An arginine stood out from a helix on our target, a bacterial nucleotidyltransferase domain-containing protein. Its neighbors were mostly small or nonpolar, and a strand lay nearby. Against that surface we had a nanobody, with residues numbered sequentially along each chain rather than by an antibody scheme. Every structure and binding outcome here was computed, and none was measured.

The target: MLYERTPYDECRSRREIGETRAVLEREYGKWLDRVVLFGSQARGDATSDSDIDLLVVLRREVVASEEVARMSRHLADISLRHDVVASCVFVSDERFQNGASPFLMNVRREGVAA

The starting nanobody: QVQLQESGGGLVQAGGSLRLSCAASGSIFRIVKTDWDRQAPGKQRELVATITSGGSTNYADSVKGRFTISRDNAKNTVYLQMNSLKPEDTAVYYCNAVIEDELGIFRFYWGQGTQVTVSS

Co-folded model of the target and the binder:
Amino acid sequence: MLYERTPYDECRSRREIGETRAVLEREYGKWLDRVVLFGSQARGDATSDSDIDLLVVLRREVVASEEVARMSRHLADISLRHDVVASCVFVSDERFQNGASPFLMNVRREGVAA
Amino acid sequence: QVQLQESGGGLVQAGGSLRLSCAASGSIFRIVKTDWDRQAPGKQRELVATITSGGSTNYADSVKGRFTISRDNAKNTVYLQMNSLKPEDTAVYYCNAVIEDELGIFRFYWGQGTQVTVSS
């Protein structure tokens, strides 16, 4: 038996973002600075195939591969239940504020607080 | 920019074997970790096997000794060799991975799943 994908549902995406934030708060506590939605969900042009893209800003040094790996089991569980892939990109608060990469400049420009 | 595609599922008799593939395509610099999960009807999803970029593997107790996870870095593909299959192994099998793209961004990816059905 295969899971069938459900049609796009903005309410479902909002619930998934909320669940992901709740897990981040439990895992990081005081180290969680903010969560920023970016990509198609932030721009308002999401479709049924669109991912939920979250930038996670931590109040400490970040080794991005370790933080994404730590969250991977949670994201797998959440994404399966909501039939929408949620992904997290991790940066430090210093890098978020001061980083000059095209990626971070775009997130600062188009991102929406989550 | 990155997609995971599972393949190799199907119907097999108890005691048989299947080899699942999880092929990653797109803007990939390296794959940090790949997991195989499964979900049977009416049950919660469970972790089956893990392989890291360093080659470390781990298995659920229910499959240890019967399943082997491996990878081919040249093809960006991870395999799950499933031997001595039991009806209890019937499930949709999902691969998921932490991948660094060519821009240095680490993201989690999840495949669509492949059905494995083991008949008695």

That arginine was the target's R73, and it began in salt bridges with the binder's D35 and D37, while the binder's CDR3 loop lay along the helix and strand.

## Mutant 1

We began with K to V at position 33 in CDR1, and, in CDR3, N to E at position 96 and F to N at position 108. On the target, K33 had hydrogen-bonded to S72, N96 had grazed R73 and A76, and F108 had covered S72, L75 and A76. These replacements likely made the binder looser than the starting design. No reliable pose emerged, though a polar amide plausibly suited that nonpolar patch less than a ring did.

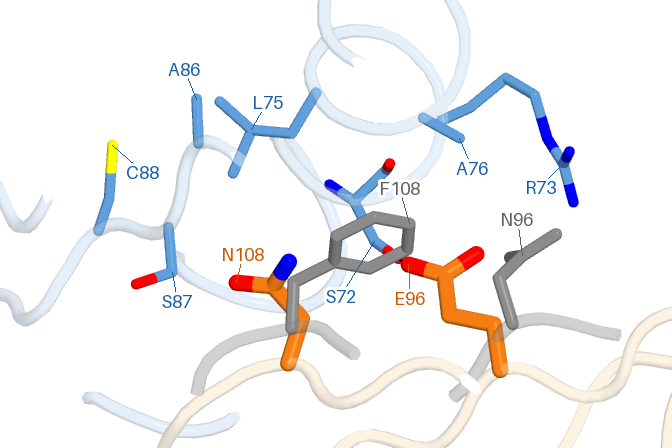
Replacements at 108 and 96 near target S72, R73, L75 and A76, with old side chains gray, new ones orange and target residues blue. Only one of the repeated predictions is pictured each time, with dashes for its possible hydrogen bonds; the text counts only contacts that most of the models share.

## Mutant 2

Next came K to Y at position 33, V to I at position 98 and F to W at position 106. K33 had bonded to the target's S72, while in CDR3, V98 had touched its V68 and A69, and F106 its A64, S65 and V68. This mutant was predicted to bind far worse. Its placement was uncertain; each replacement added bulk, so crowding was one possibility.

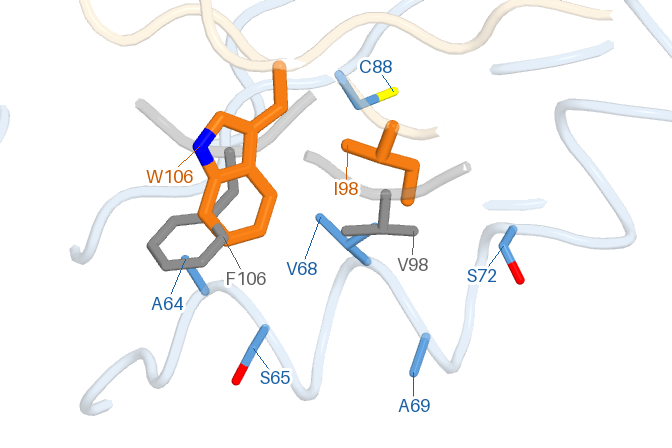
Replacements at 106 and 98 near target A64, S65, V68 and A69.

## Mutant 3

Here we had R to E at position 30, a CDR1 residue without steady target contact, and V to M at position 98, which faced the target's V68 and A69. The pair made predicted binding weaker. Without a dependable pose, we could not separate the charge reversal from the longer side chain.

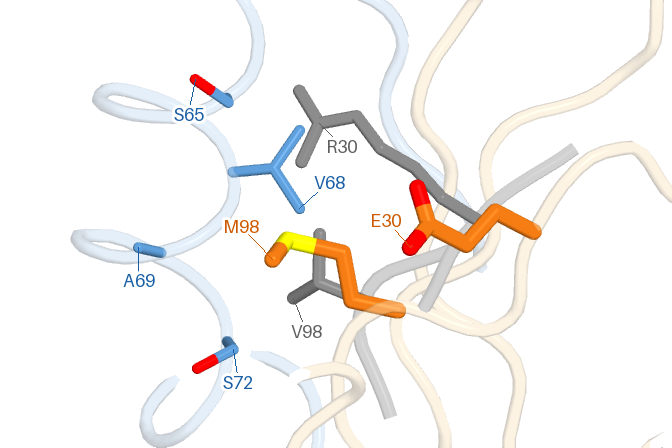
Replacements at 98 and 30, with target S65, V68, A69 and S72.

## Mutant 4

Now consider F to W at position 106 with R to Y at position 107. F106 had rested on the target's helix around A64, and R107 had formed a salt bridge with its D53. The result was likely a looser binder. The pose was unresolved, but tyrosine could not supply the positive charge, which may have mattered.

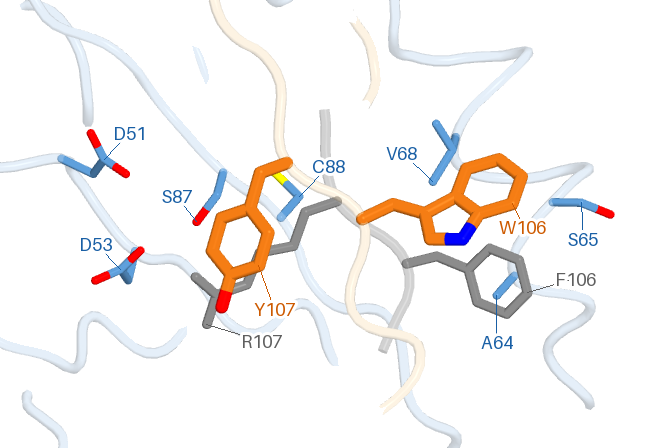
Replacements at 106 and 107 near target D51, D53, A64 and V68.

## Mutant 5

K to Y at position 33 and V to I at position 98 returned on their own, altering the residues facing the target's S72, V68 and A69. This mutant was expected to bind worse, and it had no trustworthy pose. The drop was smaller than for mutant 2, suggesting that W106 had added harm there.

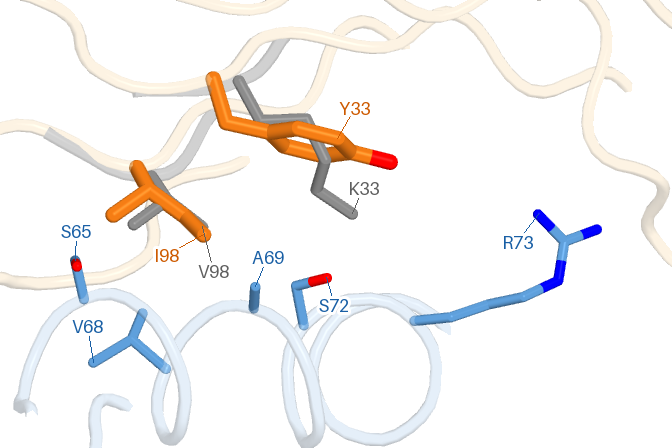
Replacements at 98 and 33 near target V68, A69 and S72.

## Mutant 6

We then had V to F at position 98 and F to Y at position 106, where both old residues had touched the target's V68. Together they made predicted binding stronger, giving us a new best design so far. The binder shifted, with F98 reaching the target's A64, E67, V68 and F90. Y106 met its V62 and A64 and made a backbone hydrogen bond with F90. Broader nonpolar coverage probably helped, though neither replacement could take sole credit.

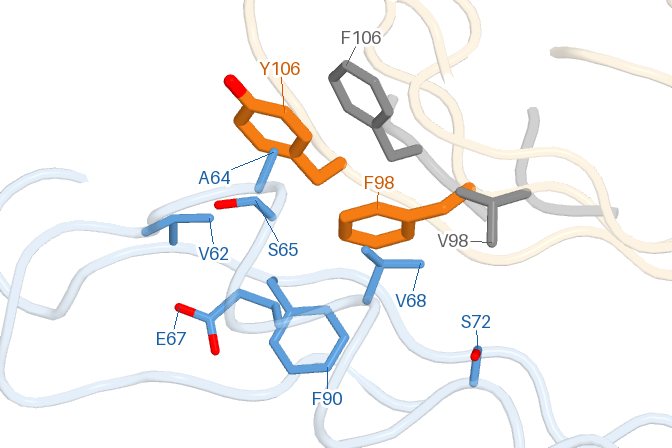
Replacements at 106 and 98 near target V62, A64, V68 and F90.

## Mutant 7

On that background came V to A at position 32 in CDR1 and F to L at position 108. V32 had touched the target's A64; F108 had nestled among its V68, M71, S72, L75 and F90, with backbone hydrogen bonds to S87 and C88. The pair likely made the binder far looser than the best design so far. No clear pose remained. Perhaps leucine could not fill the space the ring occupied in this arrangement.

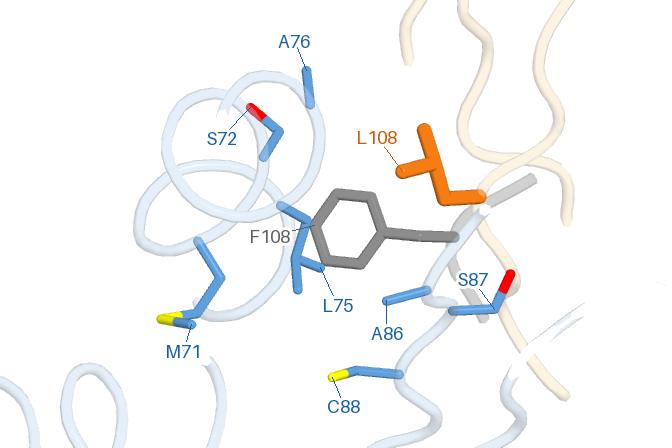
The replacement at 108 near target M71, S72, L75 and C88.

## Mutant 8

F to L at position 108, in that same nonpolar nest, now came with L to N at position 103 in CDR3, whose backbone had hydrogen-bonded to the target's R95. This mutant was predicted to bind far worse and could not be placed reliably. The shared replacement cast suspicion on L108 in this background, without isolating it.

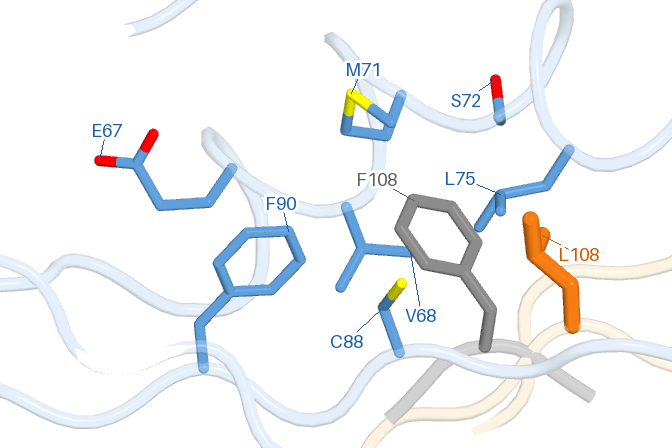
The replacement at 108 near target V68, M71, L75 and F90.

## Mutant 9

Back in CDR1, we had V to A at position 32 and K to V at position 33, which had touched the target's A64 and V68, respectively. These made modelled binding stronger and were carried forward. The pose moved: A32 had no steady contact, V33 lay against the target's V68 and S72, and F98 traded A64 and E67 for S72 and L75. A compact nonpolar residue may have suited this helix face, although both replacements had appeared in losing combinations.

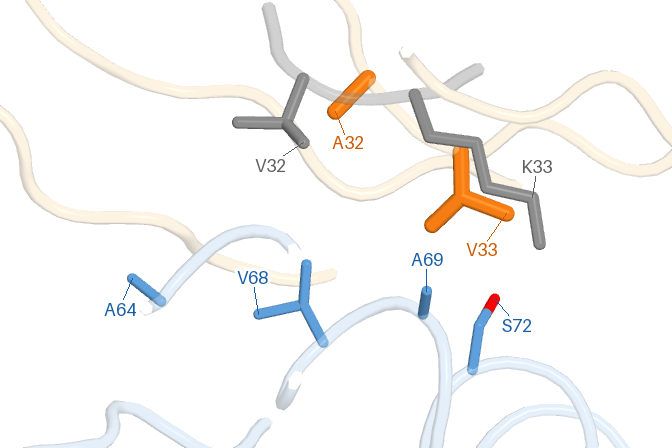
Replacements at 33 and 32 near target A64, V68, A69 and S72.

## Mutant 10

Next were R to S at position 30 and L to N at position 103, neither position now in steady contact with the target. They likely made the binder tighter, and this became the best design so far. The new residues made no steady contact either, so the interface did not explain the gain.

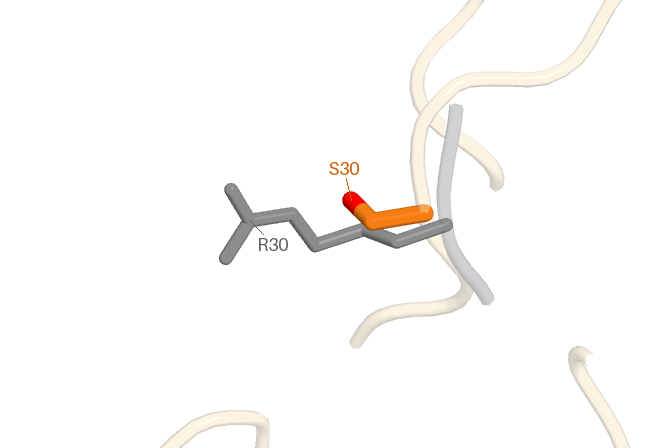
The replacement at 30, with no target residue close enough to draw.

## Mutant 11

F to V at position 98 and Y to F at position 106 restored the starting residues. F98 had covered the target's V68, S72 and L75, and Y106 its A64, S65 and V68. This mutant was expected to bind far worse. In a shifted pose, V98 reached just V68 and A69, F106 let go of V68, and the binder's V33 lost its helix contacts. The pair apparently helped seat CDR1 as well.

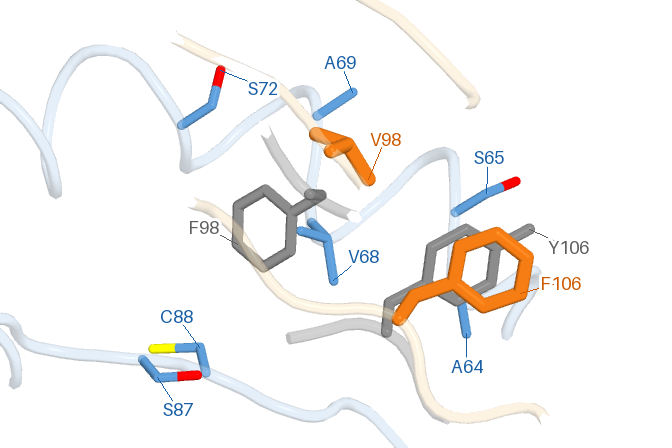
Replacements at 106 and 98 near target A64, V68, A69 and S72.

## Mutant 12

This brought us to the target's R73, with D to N at position 35 in CDR1 and N to G at position 96. D35 had formed a salt bridge with that arginine, and N96 had brushed it. The replacements made predicted binding weaker. N35 only skimmed R73 and G96 had no steady contact. Losing the charge pair may have hurt, but the pose also moved, and glycine may have loosened the loop's base.

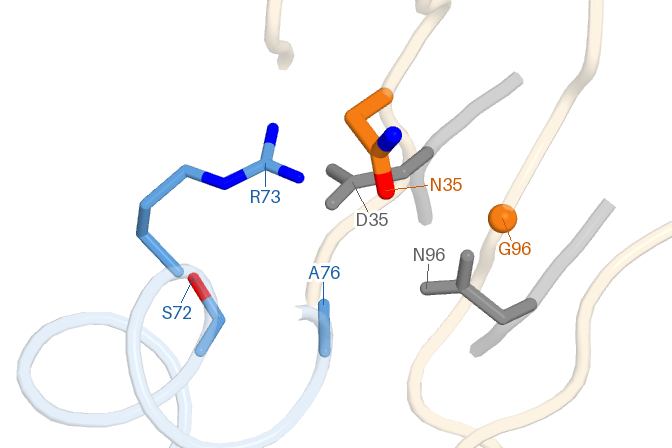
Replacements at 35 and 96 near target S72, R73 and A76.

## Mutant 13

Then came F to Y at position 98 and F to M at position 108. On the target, F98 had covered V68, S72 and L75, and F108 had met L75, A76 and S87. The binder likely became looser. Y98 kept the same partners, M108 reached the target's V85, and the binder's V33 lost V68. Such modest contact changes explained little, though a hydroxyl may have been unwelcome near nonpolar residues.

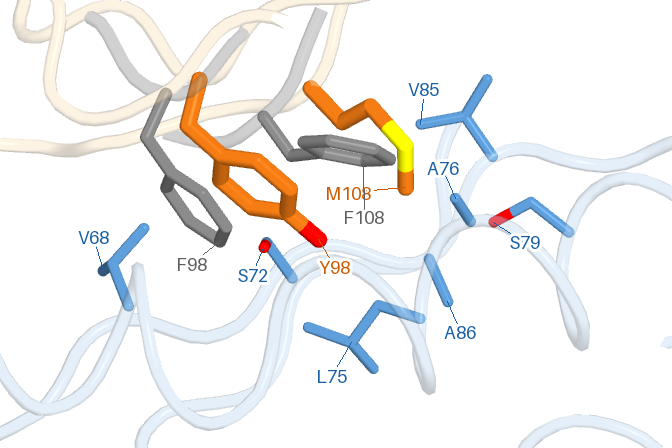
Replacements at 108 and 98 near target V68, L75, A76 and V85.

## Mutant 14

Along CDR3, we had I to L at position 105 and Y to L at position 106. I105 had touched the target's V89 and F103, and Y106 its A64, S65 and V68. This mutant was predicted to bind far worse. L105 kept its partners and added V91, but L106 moved toward V62 and E67. The shift also put the binder's R45 near the target's R73, so repulsion may have compounded the loss of the ring.

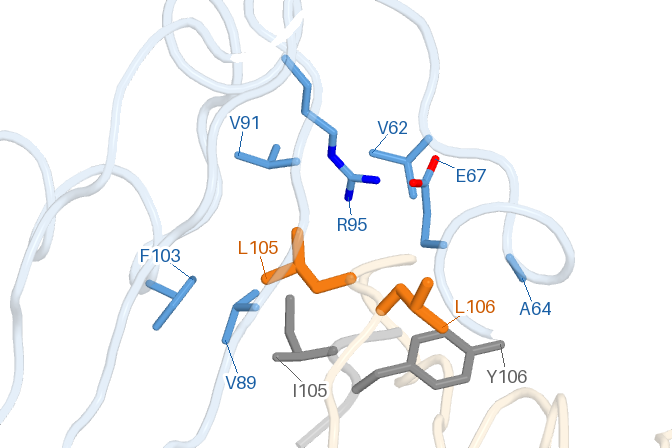
Replacements at 106 and 105 near target V62, A64, V89 and F103.

## Mutant 15

F to L at position 98 and F to L at position 108 replaced the rings flanking the target's L75. That made computed binding weaker. L98 kept the target's V68, S72 and L75, while L108 left L75, retained A76 and made a backbone hydrogen bond with A86. The smaller side chains may together have covered the helix less fully.

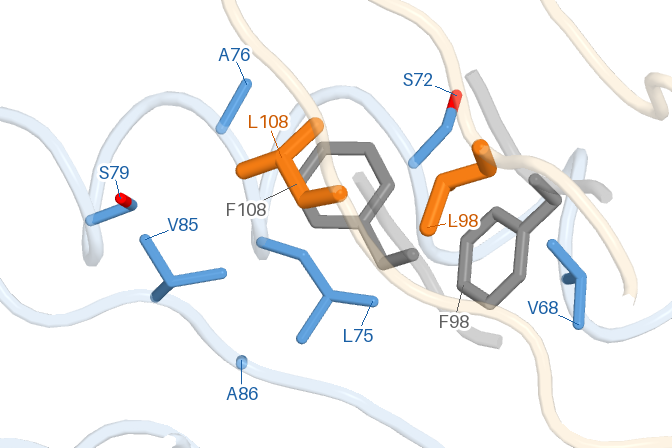
Replacements at 108 and 98 near target V68, L75, A76 and A86.

## Mutant 16

F to L at position 98 was next paired with Y to F at position 106; both old residues had leaned on the target's V68. This likely made the binder far looser, with no credible pose. As with mutant 11, giving up F98 and Y106 together seemed costly.

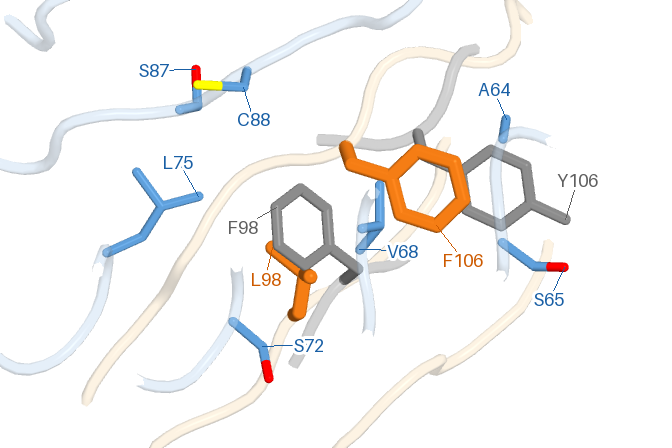
Replacements at 106 and 98 near target A64, V68, S72 and L75.

## Mutant 17

Here we had Y to R at position 106 and F to Y at position 108, which had faced the target's helix around A64 and L75, respectively. The mutant was expected to bind far worse. Its pose was doubtful, but a charge and a hydroxyl plausibly fitted these largely nonpolar patches poorly.

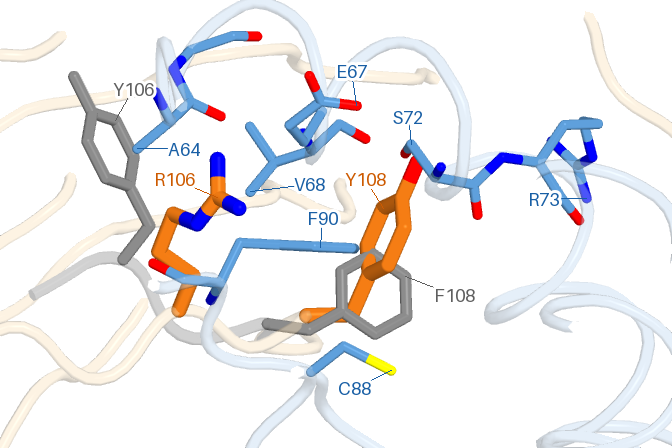
Replacements at 108 and 106, laid onto the earlier design's pose, near target A64, V68, S72 and F90.

## Mutant 18

In CDR3 we then had D to G at position 101, E to A at position 102 and F to L at position 108. Neither acidic residue had held a steady contact, while F108 had touched the target's L75, A76 and S87. These made predicted binding stronger and were kept.

G101 and A102 had no steady contacts, and L108 lay on the target's A76 with a backbone bond to A86. As the pose shifted, the binder's A32 reached S65 and V68, and its N103 met the target's F103. Since L108 had previously appeared only in losing mutants, reduced charge or greater loop flexibility may have driven the gain.

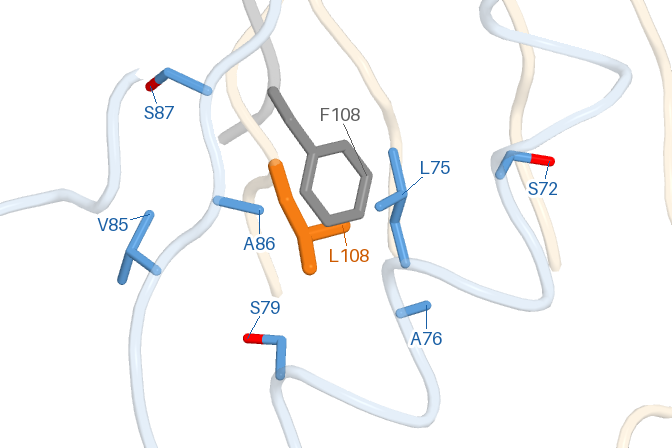
The replacement at 108 near target L75, A76, V85 and A86.

## Mutant 19

Now take Y to M at position 106 and L to V at position 108. Both old residues had touched the target's helix while bonding through their backbones to its strand, at C88 and A86 respectively. The pair likely made the binder far looser. No secure pose emerged; these side chains may have been unable to sustain that arrangement.

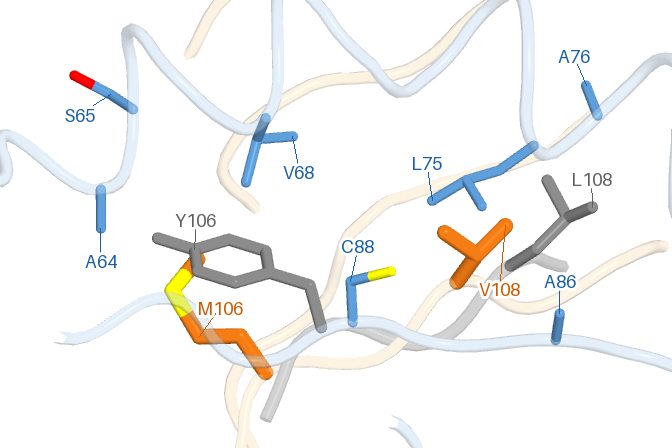
Replacements at 106 and 108 near target A64, V68, A86 and C88.

## The design as a whole

The best design overall was mutant 18, carrying the gains of mutants 6, 9 and 10. It was predicted to bind far better than the start, with a confidently modelled interface.

Its sequence: QVQLQESGGGLVQAGGSLRLSCAASGSIFSIAVTDWDRQAPGKQRELVATITSGGSTNYADSVKGRFTISRDNAKNTVYLQMNSLKPEDTAVYYCNAFIEGANGIYRLYWGQGTQVTVSS

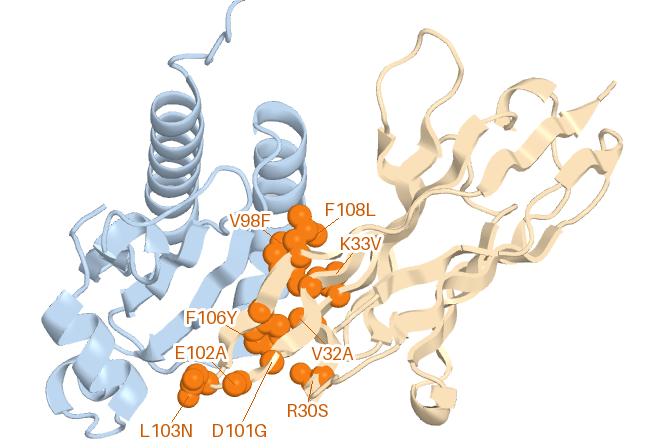
The final complex, with the target pale blue, the binder pale orange and side chains differing from the start as orange spheres.

So what did this target want? The predictions favored nonpolar coverage of its helix: the binder's F98 over V68, S72 and L75, Y106 over A64, S65 and V68, and compact A32 and V33 alongside. Position 108 took phenylalanine or, depending on context, leucine, and the backbones at 106 and 108 bonded to the target's strand.

Around that core, the binder's nonpolar I105 met the target's F38, V89 and F103, positive R107 paired with D51, and framework residues R45 and W110 covered L80. The target's R73 ended up against the binder's L47, its original salt bridges no longer evident.

The predictions also favored small, uncharged residues at 30, 101 and 102. They disfavored combinations that gave up F98 or Y106, put polar side chains at 108, or removed the charge at 35 or 107. Because replacements always came in groups, those preferences remained inferences.